The target, a helicase associated domain-containing protein from an unclassified Prevotella (possibly one domain of it): MFSSEAMTQDEAWKKNYDEVMSFITENGRNLSKYNLEERRLYTWLKHNRKQMNQGLLKPEREVRFRELLAMAEQYKRKNQYE

The starting antibody Fv: VH: EVQLVESGGGLVQPGGSLRLSCAASEFSVSVYSMSWVRQAPGKGLEWVSVIFVLGSTDYADSVKGRFTISRDNSKNTLYLQMNSLRAEDTGVYYCARTLMGIFVYWGQGTLVTVSS VL: DIQMTQSPSSLSASVGDRVTITCQASQDVDEDLNWYQQKPGKAPKLLIFDTDTLMTGVPSRFSASGSGTDFTFTISSLQPEDIATYYCHQDGRYPLTFGQGTRLEIK

The site was largely helical and rich in lysine and arginine. The heavy chain covered the target's Met52 and its helix around Arg66, Leu69 and Glu73, while the light chain met Lys33, the stretch from Lys46 to Gln54, and Lys76 and Arg77. Below, antibody residues are numbered sequentially along each chain and marked heavy or light; all others belong to the target. Every structure and effect described was computed by a prediction model, and real binding may differ.

Heavy p.Val31Leu with light p.Gly92Arg ranked worse than the starting design. In CDR-H1, heavy Leu31 still rested on Arg66 but lacked valine's backbone hydrogen bond to it. Light Arg92 only grazed Lys76, bringing positive charge to an already basic surface. Heavy Met100 also lost its backbone hydrogen bond to Glu73, and new contacts elsewhere apparently did not compensate.

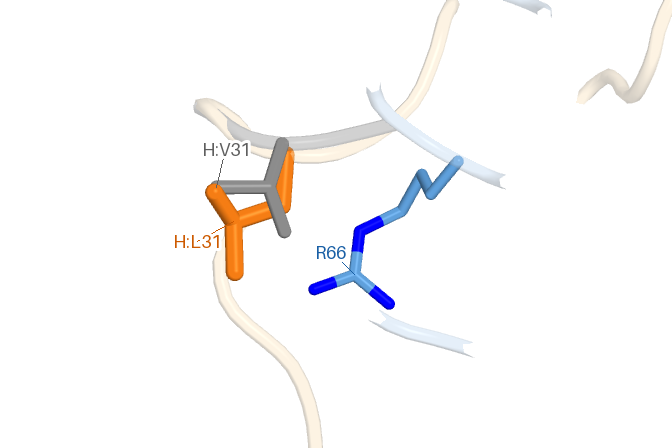
Heavy p.Val31Leu beside Arg66, with the old side chain in gray, the new one in orange and the target in blue. Here and below, any dashes link polar atoms that lie close in one sampled model; only those that persist from model to model count as bonds in the text.

Computed binding went down sharply with heavy p.Val31Tyr and light p.Phe49Tyr. Heavy Tyr31 likewise lay against Arg66 without the backbone bond. Light Phe49, a framework residue, had packed against Lys50, Asn53 and Gln54, whereas tyrosine scarcely reached the first two. Light residues 54 to 56 also let go of Asn53 and Gln54, suggesting that the added hydroxyl disturbed a close fit.

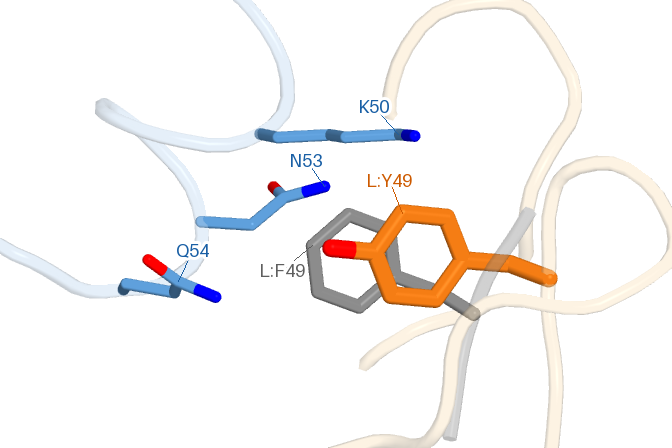
Light p.Phe49Tyr with Lys50, Asn53 and Gln54.

The variant carrying heavy p.Ser33Asp and light p.Thr53His was a far poorer predicted binder, and the model could not place it reliably. Heavy Ser33 had hydrogen-bonded to Glu73, which an aspartate would be expected to repel. Light Thr53 had bonded to Lys50 and nestled against Gln54, where a histidine ring might not fit. Either mutation could have been responsible.

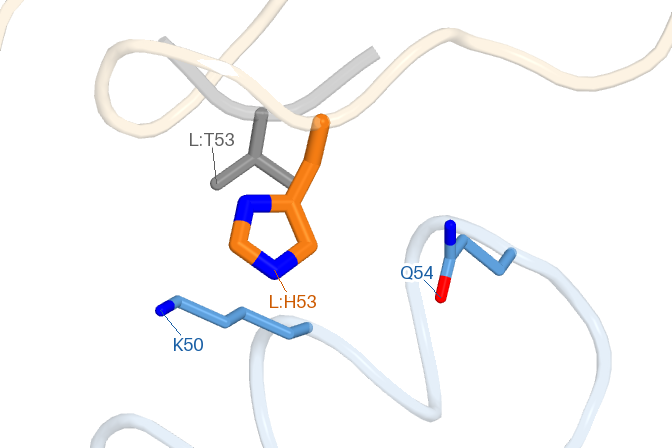
Light p.Thr53His near Lys50 and Gln54.

Together, heavy p.Tyr32Asn and light p.Leu54Lys were predicted to be strongly deleterious. Heavy Tyr32 had laid its ring against Met52 and Arg66 and hydrogen-bonded to Glu62. The smaller asparagine offered only a hydrogen bond to Arg66, and heavy Arg97 now sat close to that like charge. Light Lys54 preserved the backbone bond to Gln54, so the missing ring was the likelier cause.

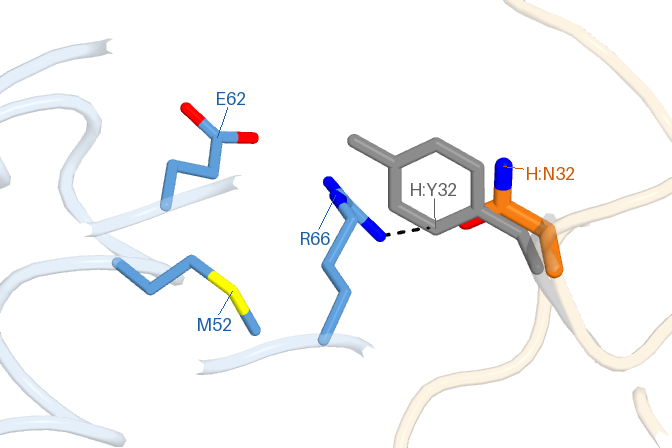
Heavy p.Tyr32Asn among Met52, Glu62 and Arg66.

Heavy p.Leu54Ile with light p.Tyr94Arg was expected to give a weaker binder. Heavy Ile54 packed on Gln74, which leucine had only brushed. In CDR-L3, light Arg94 kept the backbone bond to Arg77 and added one to Asn79, but leaned on Lys78 where tyrosine had leaned on Lys76. Replacing an aromatic ring with a cation among basic residues may have outweighed the added contacts.

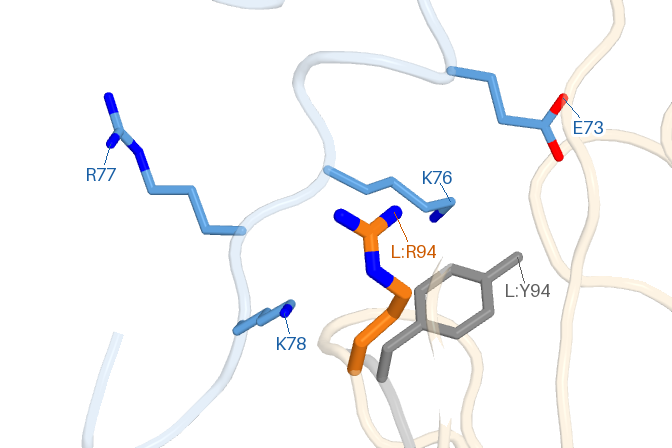
Light p.Tyr94Arg with Glu73, Lys76, Arg77 and Lys78.

The CDR-H2 pair of heavy p.Phe52Trp and heavy p.Leu54Val ranked worse. Tryptophan extended the packing of heavy position 52 from Glu73 to Arg77, heavy Val54 settled against Gln74, and heavy Asp58 gained a salt bridge with Arg77. These gains did not explain the decline.

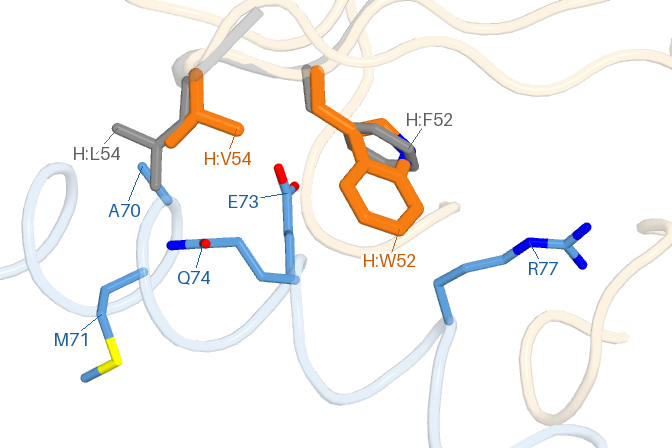
Heavy p.Phe52Trp and p.Leu54Val facing Ala70, Met71, Glu73, Gln74 and Arg77.

With heavy p.Val53Trp and heavy p.Asp58Met, computed binding fell steeply, and no dependable complex emerged. Heavy Val53 had sat against Ala70, a spot that might not accommodate a bulky indole. Heavy Asp58 had hardly touched Lys78, although methionine removed a negative charge from that basic neighborhood.

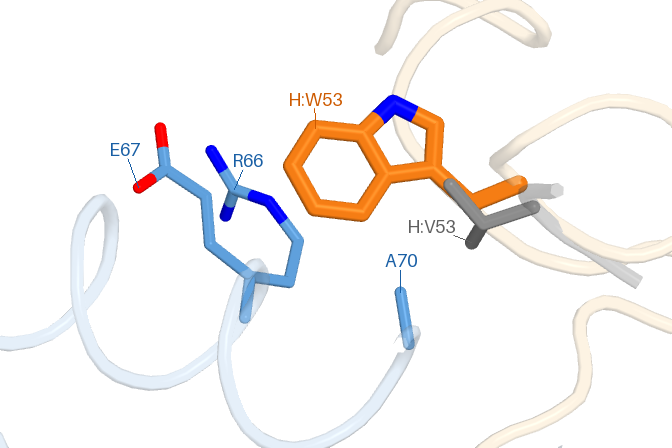
Heavy p.Val53Trp beside Arg66, Glu67 and Ala70.

Heavy p.Tyr32Ala with light p.Phe49Ile ranked far worse and left the binding orientation uncertain. Each mutation removed an aromatic ring, the first from Met52 and Arg66 and the second from Lys50, Asn53 and Gln54. Flat rings pack well along such long side chains, and neither alanine nor branched isoleucine was likely to cover the same surface.

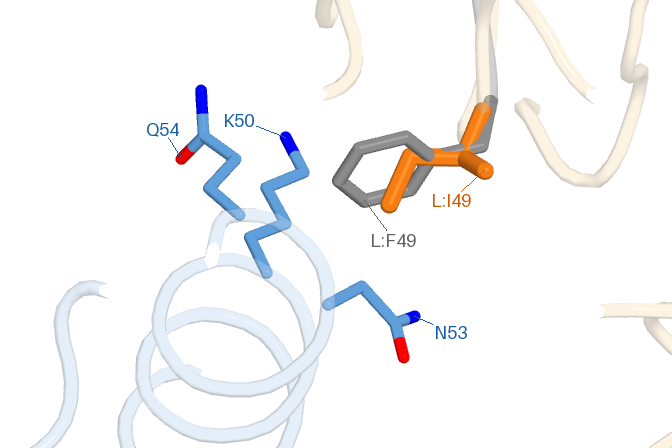
Light p.Phe49Ile with Lys50, Asn53 and Gln54.

Light p.Glu31Asp with light p.Gly92Gln was predicted to be beneficial. The shorter light Asp31, in CDR-L1, gave up glutamate's salt bridge with Lys33, and light Gln92 merely skimmed Lys76. The gains lay across the interface, where heavy Phe52 packed on Arg77, and heavy Ser56 and the backbone of heavy Thr57 hydrogen-bonded to it. The benefit may therefore have come from a small shift in the whole Fv. Both mutations were carried forward in the best design so far.

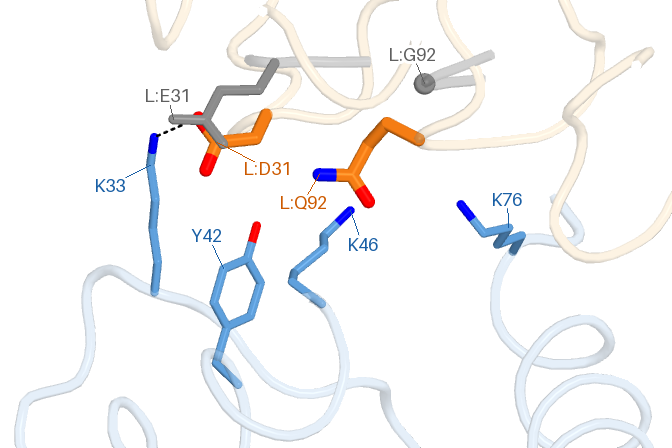
Light p.Glu31Asp and p.Gly92Gln with Lys33, Tyr42, Lys46 and Lys76.

Adding heavy p.Val31Asp and heavy p.Phe52Leu gave a better predicted binder. Like leucine and tyrosine before it, heavy Asp31 packed on Arg66 without the backbone bond, but it supplied a salt bridge instead, a plausible source of the gain. Heavy Leu52 stayed on Glu73 while CDR-H2 released Arg77. Elsewhere, the backbones of heavy Val53 and heavy Met100 bonded to Glu73 and Lys76, respectively, and light Asp50 paired with Lys50. This variant became the best design so far.

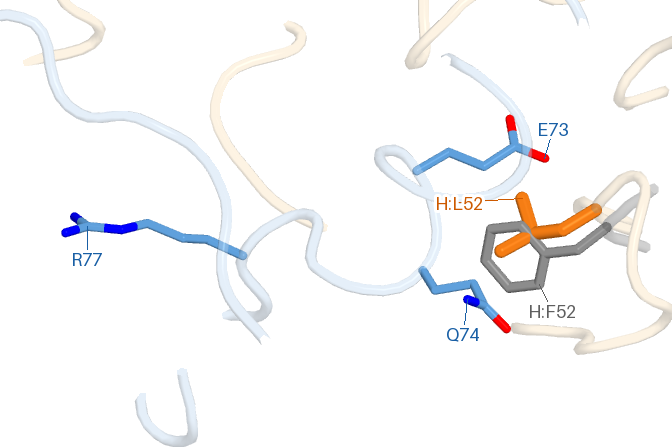
Heavy p.Phe52Leu next to Glu73, Gln74 and Arg77.

Against that design, heavy p.Leu52Arg with heavy p.Leu99Ser was predicted to be neutral. Heavy Arg52 still packed on Glu73 but approached the like charge of Lys78. In CDR-H3, heavy Ser99 traded leucine's hydrophobic contact with Met52 and Leu69 for a hydrogen bond to Asn53. Gains and losses may have canceled, and neither mutation was kept.

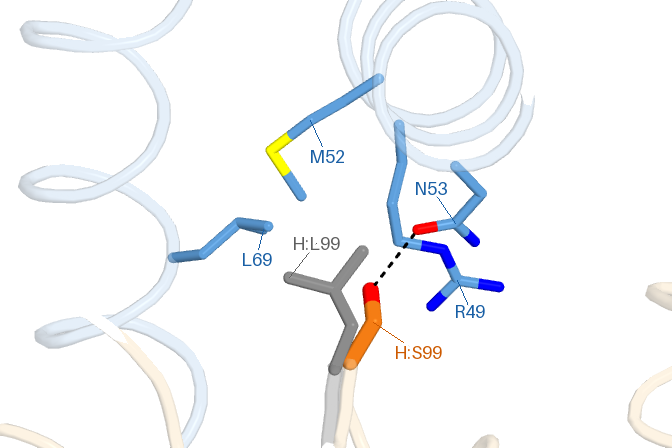
Heavy p.Leu99Ser among Arg49, Met52, Asn53 and Leu69.

Computed binding went up with heavy p.Leu99Val and heavy p.Gly101Asp. Valine kept heavy position 99 on Met52 while exchanging Leu69 for Arg49. Heavy Asp101 formed a salt bridge with Lys76, which glycine had scarcely approached. CDR-H2 also returned to Arg77, now with a salt bridge from heavy Asp58, although the backbone bonds and light Asp50 pairing gained earlier were lost. Better charge matching probably helped, but the mutations were not tested separately. Both were retained in the best design so far.

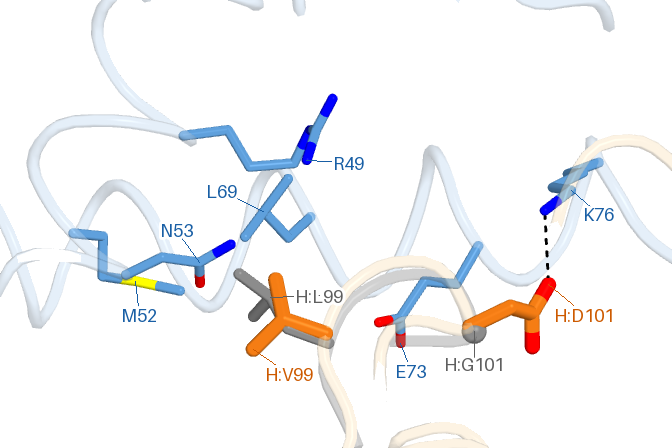
Heavy p.Leu99Val and p.Gly101Asp with Arg49, Met52, Asn53, Leu69, Glu73 and Lys76.

Light p.Leu54Tyr with light p.Asp91Ser ranked about the same and was not adopted. Light position 54 bonded to Gln54, and light position 91 to Lys76, through the backbone both before and after. Such bonds need no particular side chain, which may explain the tolerance.

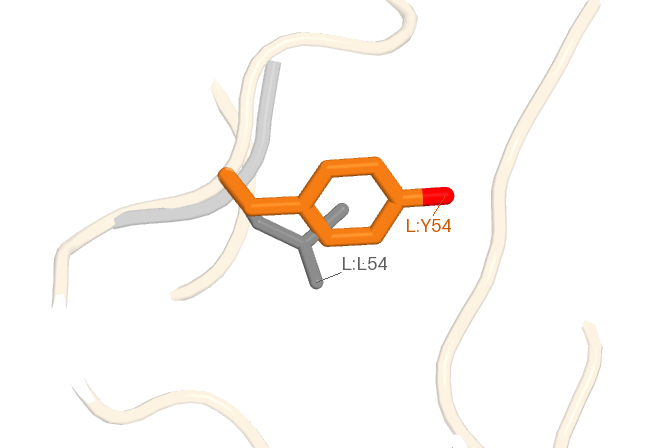
Light p.Leu54Tyr, with no target residue near enough to be drawn.

The combination of heavy p.Tyr32Leu and heavy p.Thr98Ile was expected to be a much weaker binder, and its placement was unreliable. Leucine could offer neither the hydroxyl that had bonded to Glu62 nor the flat ring that had lain on Arg66. Heavy Thr98 had made only glancing contact with Glu73, though isoleucine there might have altered the CDR-H3 loop.

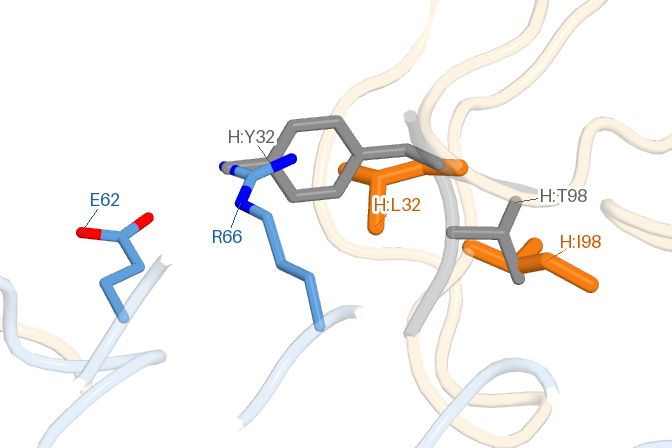
Heavy p.Tyr32Leu and p.Thr98Ile near Glu62 and Arg66.

Heavy p.Asp58Thr with light p.Asp50Pro was predicted to be highly deleterious, with no trustworthy arrangement on the target. Heavy Asp58 had paired with Arg77 and both bonded to and packed on Tyr81. Light Asp50 had paired with Arg49 while lying against Lys46 and Lys50. Both mutations thus removed a carboxylate from a basic patch, and proline may also have distorted CDR-L2.

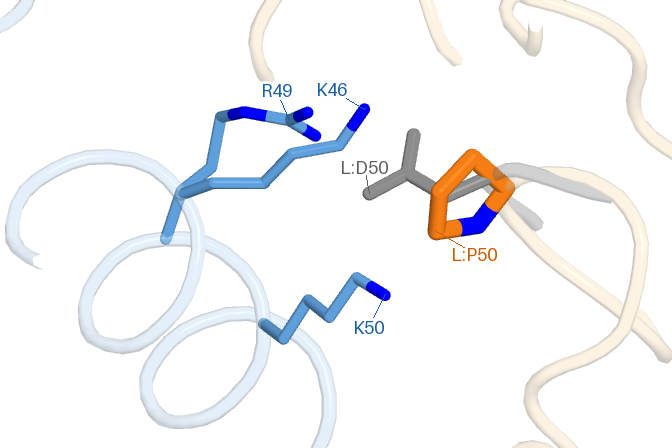
Light p.Asp50Pro, overlaid on the earlier design's pose, with Lys46, Arg49 and Lys50.

A poorer predicted binder resulted from light p.Phe49Val and light p.Asp91Thr. Light Thr91 maintained the backbone bond to Lys76, but light Val49 barely reached Asn53 and left Lys50 and Gln54 uncovered. Light Asp50 also lost its packing on Lys46, and light Thr53 its bond to Lys50. The smaller side chain at light position 49 was the more likely cause.

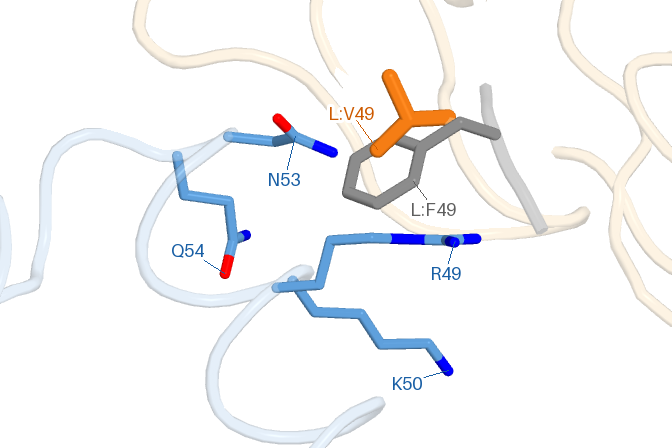
Light p.Phe49Val with Arg49, Lys50, Asn53 and Gln54.

Light p.Phe49Leu with light p.Arg93Ser ranked far worse. Light Leu49 held Lys50 and Asn53 but not Gln54, and light Ser93 found no lasting contact where arginine had packed on Gln80. Heavy Met100 lost its backbone bond to Glu73, and heavy Asp58 its packing on Tyr81. Contacts gained elsewhere, including a salt bridge from light Asp32 to Lys46, apparently could not offset these losses.

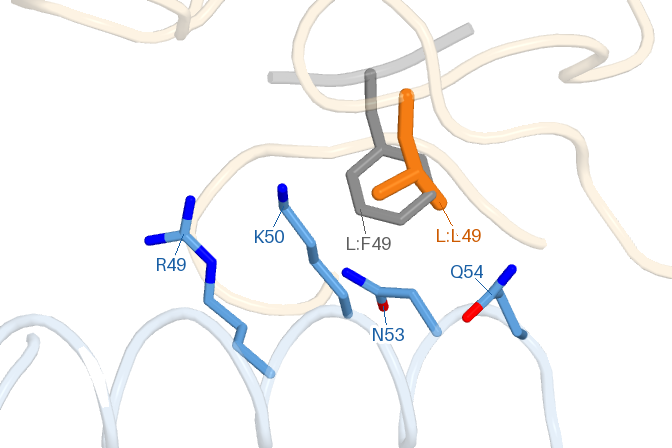
Light p.Phe49Leu beside Arg49, Lys50, Asn53 and Gln54.

The best design overall carried heavy p.Val31Asp, p.Phe52Leu, p.Leu99Val and p.Gly101Asp, with light p.Glu31Asp and p.Gly92Gln. It ranked far better than the start, and its interface was predicted with confidence.

Its sequence was: VH: EVQLVESGGGLVQPGGSLRLSCAASEFSVSDYSMSWVRQAPGKGLEWVSVILVLGSTDYADSVKGRFTISRDNSKNTLYLQMNSLRAEDTGVYYCARTVMDIFVYWGQGTLVTVSS VL: DIQMTQSPSSLSASVGDRVTITCQASQDVDDDLNWYQQKPGKAPKLLIFDTDTLMTGVPSRFSASGSGTDFTFTISSLQPEDIATYYCHQDQRYPLTFGQGTRLEIK

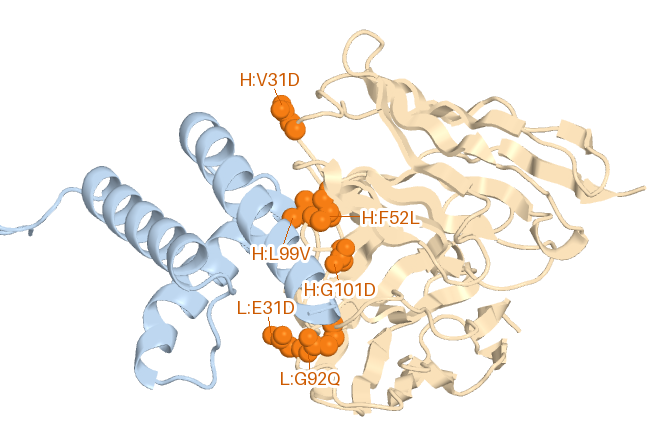
The whole final complex, with the target in pale blue, the antibody in pale orange and side chains differing from the start as orange spheres.

The predictions favored carboxylates facing this target's basic residues: heavy Asp31 at Arg66, heavy Asp58 at Arg77, heavy Asp101 at Lys76, light Asp30 at Lys33, light Asp31 at Lys46 and light Asp50 at Arg49. The acidic Glu73 was met instead by the hydroxyl of heavy Ser33 and the backbone of heavy Met100. Modest hydrophobic side chains at heavy positions 52, 53, 99 and 100 covered the helices around Met52, Leu69, Ala70 and Glu73, while light Arg93 and light Tyr94 packed on Gln80.

The predictions also favored keeping heavy Tyr32 against Glu62 and Arg66, and light Phe49 across Lys50, Asn53 and Gln54. Every variant replacing either ring ranked worse, although each carried a second mutation. Light positions 54 and 91, which bonded through the backbone, appeared more permissive. The changes to avoid, on this evidence, were losing those rings or the paired carboxylates, putting tryptophan at heavy position 52 or 53, placing an acid at heavy position 33, and adding arginine to CDR-L3 beside Lys76 and Arg77.